The target, a thioesterase domain-containing protein from Bacillota, had the sequence: MNTERHAEANKEALRNRLQNIYVGVYKNTPYFKNLPCEIEDIDEGWVRLRFAIKPHLCNYRGIASGGVLAAFCDTLMGMASRTLGYRVTTLEINMNYIRRIEQDHYLTGIGQVVHQGGKTIVVECECFDESGCIVVKGRSSFYVLGKLD

The starting design, a 94-residue minibinder, had the sequence: GDDEIADYVSTAVFLLRMMAAEVPDDLLLRVRYNFSVDGKPIVIVLKLKGNTVKVKVVAKDPSDEEGVAIARRVLDAAVEELRAHGYEVEVEEN

A model of the two together, with the target as the first chain:
Amino acid sequence: MNTERHAEANKEALRNRLQNIYVGVYKNTPYFKNLPCEIEDIDEGWVRLRFAIKPHLCNYRGIASGGVLAAFCDTLMGMASRTLGYRVTTLEINMNYIRRIEQDHYLTGIGQVVHQGGKTIVVECECFDESGCIVVKGRSSFYVLGKLD
Amino acid sequence: GDDEIADYVSTAVFLLRMMAAEVPDDLLLRVRYNFSVDGKPIVIVLKLKGNTVKVKVVAKDPSDEEGVAIARRVLDAAVEELRAHGYEVEVEEN
């Protein structure tokens, strides 16, 4: 019981810290202000986000724009890397668009740290539509700037 | 068409500039962006260091003449947009 309460409190503290970073940093910049993301689950080196595809995020055909998907993936992978307690910035992003996704649907994105070096963190992501079909895959290298506050 | 190309180029340039706003000047930044135009798979790679961007755009199937022509148009648009933002631009060949 005591160990289980401690583990749940630690996971709750991590979730709160990452949600505060999301609110304070990501929502206060114009780039991320309109990304309607929810943290569904989170752990060290791992995050699952849900992303609503609102009409204003789509091109003239009602399809989510490439830039919006790239922004979501950068956020997703950045959050996954930040679960390790570091302030990071993106050095390289590699995106592969696989399927289109239309307005008024959701993406579920999973970000997973796959390598942690001294100054570099490598993260992969996959994002799925509501049917479980893959929409986009990404991989990023992040540079460690220091510890999170 | 050309509107589609502009959208993809602007996306790649936007990502690069977003990343550049947060890193020390001496680090190499890379964007690799894989997309399709008129069904032809295209790759754009932007590498930024200092104020110089090296640009590479290729059709994934180099034997597809239509895809190669599209890749050239993507390259031209990327160079134009990057220069409009004040970058020194170098075209990188294979």
């Amino acid at each position: 019981m005591n160990t289980e309460r401690h583990a749940e409190a630690n996971k709750e503290a991590l979730r709160n810290r990452l949600q505060n970073i999301y609110v304070g940093v990501y929502k206060n910049t114009p780039y991320f202000k309109n990304l309607p993301c929810e943290i569904e689950d989170i752990d060290e080196g791992w995050v699952r986000l849900r992303f609503a595809i609102k009409p204003h995020l789509c091109n003239y055909r009602g399809i989510a724009s490439g830039g919006v998907l790239a922004a979501f993936c950068d956020t997703l992978m950045g959050m996954a890397s930040r679960t390790l307690g570091y302030r990071v910035t993106t050095l390289e992003i590699n995106m592969n668009y696989i399927r289109r996704i239309e307005q008024d649907h959701y993406l579920t994105g999973i970000g997973q740290v796959v390598h942690q070096g001294g100054k570099t963190i490598v993260v992969e992501c996959e994002c799925f539509d509501e049917s479980g079909c893959i929409v986009v895959k990404g991989r990023s290298s992040f540079y460690v700037l220091g510890k999170l506050d | 068409g050309d509107d589609e190309i502009a959208d993809y180029v602007s996306t790649a340039v936007f990502l690069l500039r977003m990343m550049a706003a947060e890193v020390p000047d001496d680090l190499l930044l890379r964007v690799r962006y894989n997309f399709s135009v008129d069904g032809k798979p295209i790759v754009i790679v932007l590498k930024l260091k200092g104020n110089t961007v090296k640009v590479k755009v290729v059709a994934k199937d180099p034997s597809d003449e239509e895809g190669v022509a599209i890749a050239r148009r993507v390259l031209d648009a990327a160079v134009e947009e990057l220069r409009a933002h004040g970058y020194e631009v170098e075209v990188e060949e294979n």

The site centred on a target strand running from T89 to Y97, bordered by the helical residues Y31 and G67. In the starting model, the binder's first strand paired with it through backbone hydrogen bonds from R30, R32 and N34, while its first helix laid T11, F14 and M19 against the target. All structures and effects on binding described here were computed, not measured. Each design was made from, and compared with, the best one so far, termed the template.

## Design 1: R30A/Y33R

R30A/Y33R gave a large predicted loss, and the template was kept. Binder R30 had formed a salt bridge with target E92, while binder Y33 had packed against target M95 and Y97 and hydrogen-bonded to the latter. The variant could not be placed reliably on the target. Removing the charge pair or putting a charge beside nonpolar side chains could each have contributed.

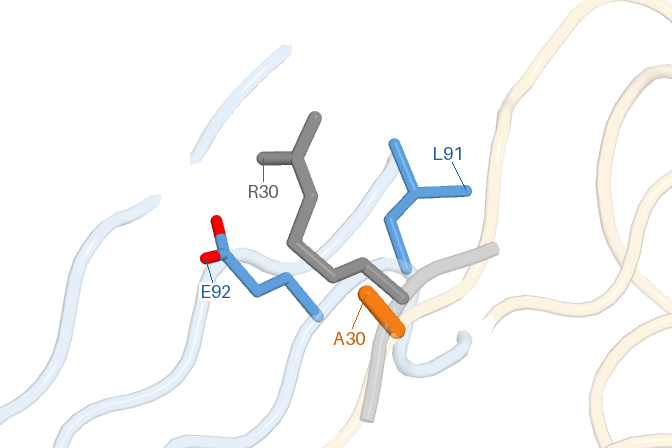
R30A near target L91 and E92, with the variant laid onto the template's pose, the old side chain gray, the new one orange and target residues blue. Throughout, dashed lines are the polar contacts of just the one model drawn; the discussion ignores those that don't recur across predictions.

## Design 2: M18L/E22L

A large predicted loss followed M18L/E22L, which was discarded. In the binder helix, M18 had grazed target F32, and E22 had grazed target T89 and L145. With both leucines, no dependable binding arrangement emerged, a result that such marginal contacts did not explain.

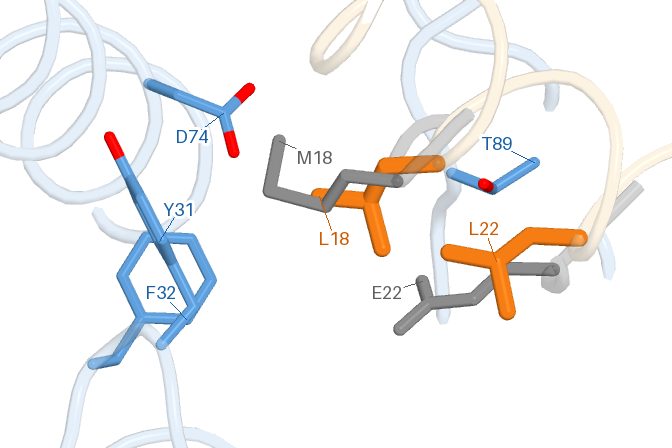
M18L/E22L with target Y31, F32, D74 and T89.

## Design 3: L29V

L29V left predicted binding essentially unchanged and was not adopted. On the binder strand, leucine had rested against target L91, which the shorter valine scarcely reached. New packing of binder M19 on target I93, and of binder V23 on target L91, may have compensated.

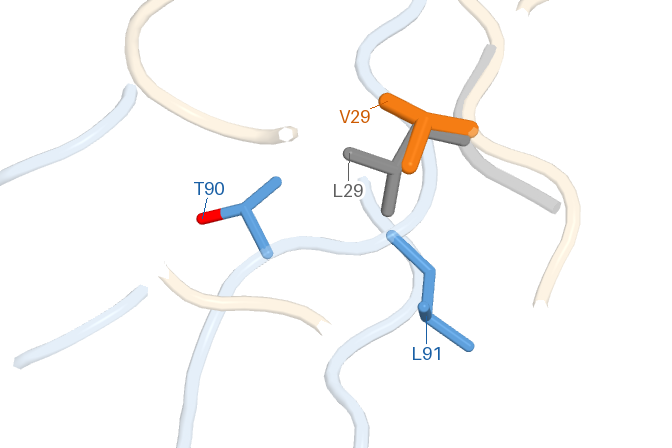
L29V beside target T90 and L91.

## Design 4: E22M/N34D

E22M/N34D was predicted to be neutral, so the template stood. Binder M22, like the glutamate, only brushed target T89. On the binder strand, D34 lost the asparagine's side-chain hydrogen bonds, including those to target N94 and N96, but still packed on N96 and extended its backbone pairing from target M95 to Y97. Backbone pairing may therefore have mattered more here than side-chain bonding.

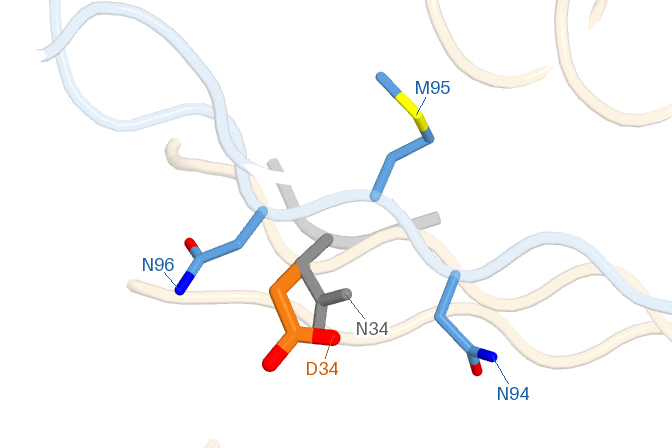
N34D with target N94, M95 and N96.

## Design 5: V31A

V31A produced a predicted gain and became the template. Valine on the binder strand had packed against target I93, whereas alanine made only light contact. Binder M19 now packed on I93, and binder E4 formed a salt bridge with target R100. The smaller side chain may have let the helix settle more favorably against the target.

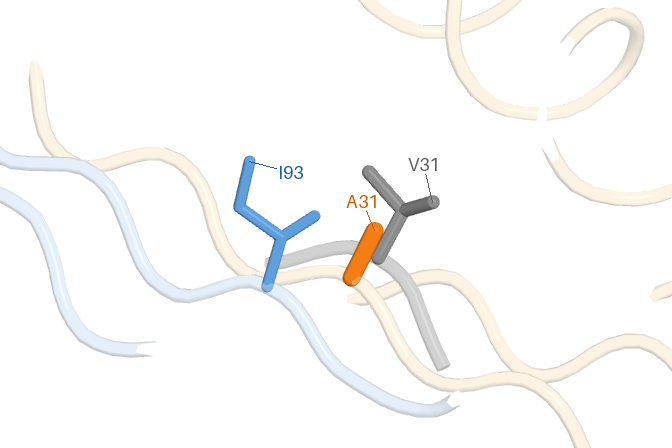
V31A next to target I93.

## Design 6: D7H

With D7H the predicted loss was large, and the edit was dropped. Binder D7, early in the helix, had lightly touched target S65 and G66; the histidine variant had no reliably modelled position on the target. A ring may have been a poor substitute for a small carboxylate at this junction of target loop and helix.

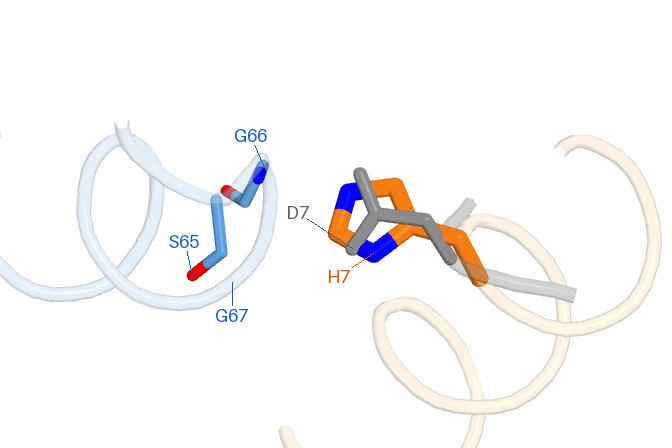
D7H with target S65, G66 and G67.

## Design 7: L27M/N34Q

L27M/N34Q brought a predicted gain, and both edits joined V31A in the template. In the binder loop, M27 packed against target L91 and Y143 as leucine had. Binder Q34 kept the backbone pairing with target M95 and Y97 and the packing on N96, but gave up side-chain hydrogen bonds to N94 and the M95 backbone. Flexible methionine may have fitted its nonpolar patch better, but the contacts did not explain the gain, and neither edit could be credited alone.

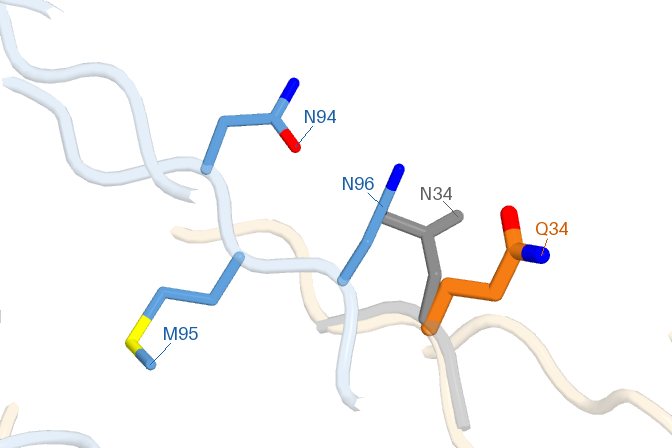
N34Q alongside target N94, M95 and N96.

## Design 8: D7Y

D7Y caused a large predicted loss and was set aside. In this template, binder D7 packed against target S65 and hydrogen-bonded to the G66 backbone. Tyrosine preserved both interactions and also packed on G66, yet binder Q34 and F35 lost their packing on target N96 and Y97, respectively. Accommodating the ring perhaps shifted the binder enough to loosen its strand.

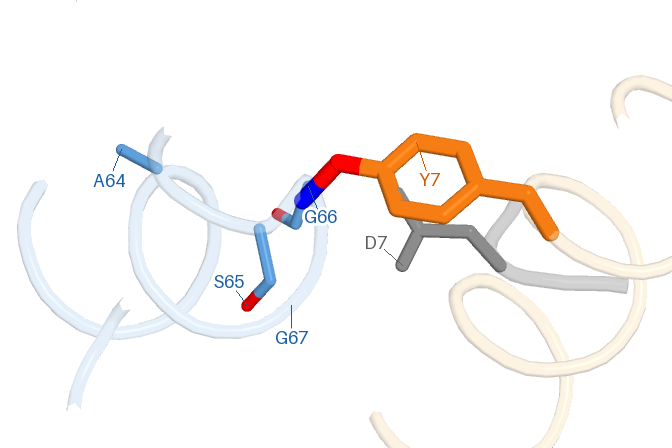
D7Y among target A64, S65, G66 and G67.

## Design 9: F35M

The outcome of F35M was a large predicted loss, so phenylalanine stayed. Both side chains packed against target Y97 from the binder strand, but with methionine, binder Y8 no longer did so. The rigid phenyl ring may have organized an aromatic cluster around Y97 that a flexible chain could not maintain.

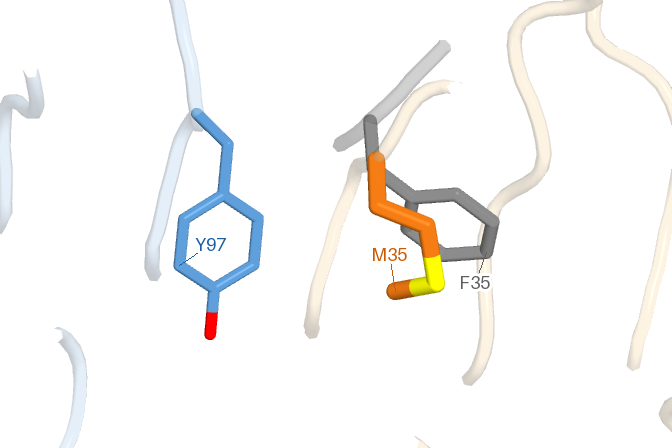
F35M beside target Y97.

## Design 10: D7N

D7N led to a predicted loss and was not retained. Binder N7 only skimmed target S65 and G66, without the aspartate's hydrogen bond to the G66 backbone. Since asparagine is similar in size but neutral, the charge itself probably helped, as carboxylates are good partners for backbone NH groups. Added bulk could then account for the heavier losses with histidine and tyrosine.

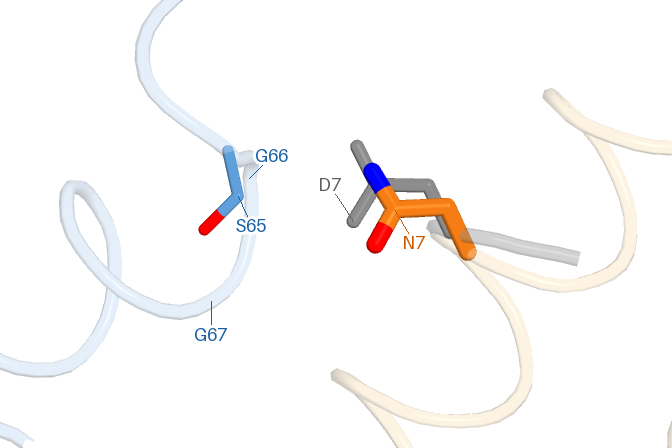
D7N near target S65, G66 and G67.

## Design 11: Y33I

Y33I yielded a predicted gain and entered the template. Isoleucine packed against target M95 and Y97, as tyrosine had. In the binder helix, M18 gained packing on target D74, while M19 lost its packing on target L91. A compact, nonpolar side chain with a preference for strands may have filled this space better and allowed the helix to adjust.

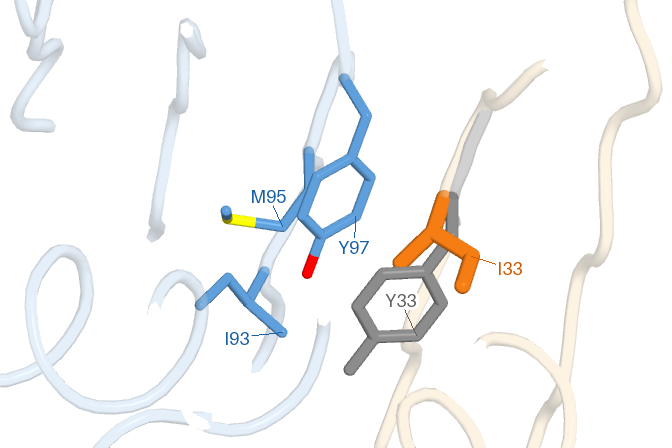
Y33I with target I93, M95 and Y97.

## Design 12: I33T

A predicted loss accompanied I33T, and isoleucine was kept. Binder T33 still packed against target Y97 but no longer against M95. New packing of binder T11 on target Y97 and binder M19 on target L91 did not make up the difference. Threonine was probably too short, and perhaps too polar, to engage M95.

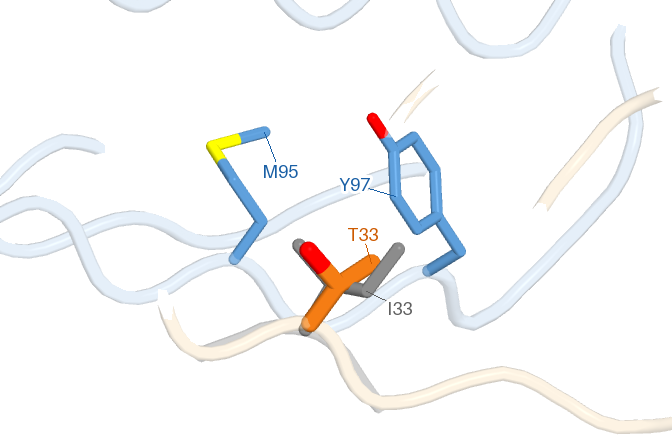
I33T next to target M95 and Y97.

## Design 13: M18H

M18H made no appreciable difference to predicted binding and was not carried forward. Binder M18 had packed against target D74, which histidine hardly touched. That contact apparently contributed little, or a polar ring near the acidic residue offset its weakening.

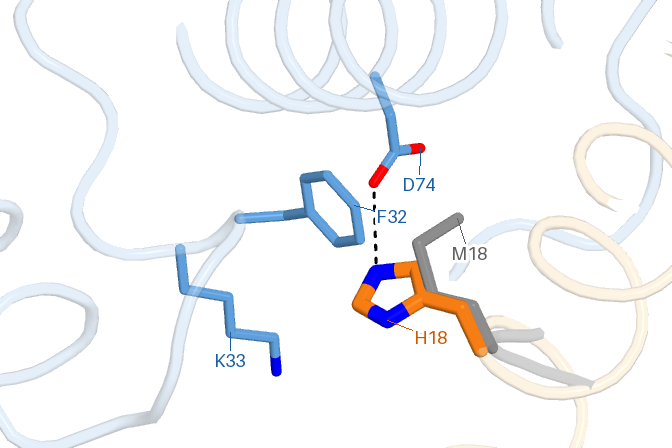
M18H with target F32, K33 and D74.

## Design 14: E22L

Predicted binding held steady with E22L, leaving the template as it was. Binder E22 had by now acquired a hydrogen bond to target T89, which leucine replaced with a glancing contact. The bond may have been worth little in competition with water. This tolerance suggested that E22L alone had not caused the loss in design 2, although the templates differed.

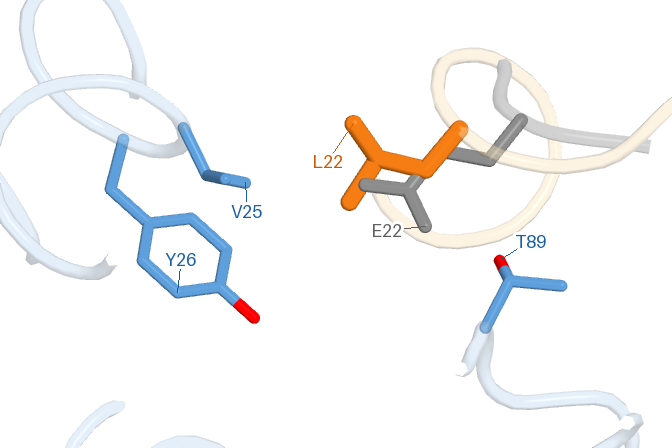
E22L near target V25, Y26 and T89.

## Design 15: I33V/F35L

I33V/F35L resulted in a large predicted loss and was rejected. Binder V33 kept the isoleucine's packing on target Y97 but not on M95, and binder L35 scarcely reached Y97, where phenylalanine had packed. Binder T11 gained packing on Y97 without rescuing the design. The result agreed with the earlier losses at both positions, though the share of each edit was unresolved.

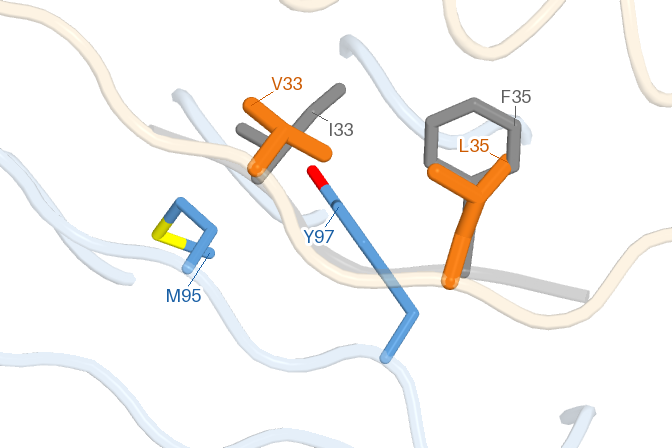
I33V/F35L beside target M95 and Y97.

## The final design and the target's preferences

The best design was design 11, which carried L27M/V31A/Y33I/N34Q and showed a large predicted gain over the start, with a confidently modelled interface.

Its sequence was: GDDEIADYVSTAVFLLRMMAAEVPDDMLLRARIQFSVDGKPIVIVLKLKGNTVKVKVVAKDPSDEEGVAIARRVLDAAVEELRAHGYEVEVEEN

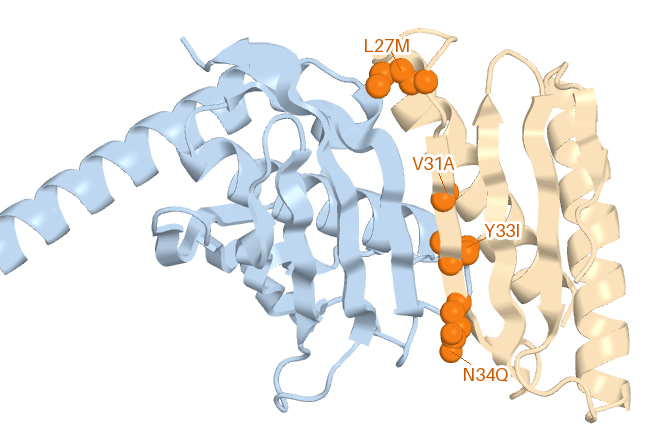
The whole final complex, with the target pale blue, the binder pale orange and the side chains of L27M/V31A/Y33I/N34Q as orange spheres.

The predictions favored a binder strand whose residues 30, 32 and 34 paired through the backbone with target L91, I93, M95 and Y97, with nonpolar packing alongside. On that strand they preferred a small alanine at 31, an isoleucine at 33 able to reach both M95 and Y97, and an aromatic phenylalanine at 35, which joined binder Y8 around target Y97. Binder M27 and Q34 were favored as a pair.

In the binder helix, the clearest preference was for a small, negatively charged aspartate at 7, beside target S65 and G66. Binder T11, F14, L15 and M19 supplied further packing and E4 paired with target R100, although none of these was varied. Binder positions 18, 22 and 29 tolerated the single edits tried. The predictions argued against rings or a neutral amide at 7, side chains shorter than isoleucine at 33, removal of the ring at 35, and the combinations R30A/Y33R and M18L/E22L.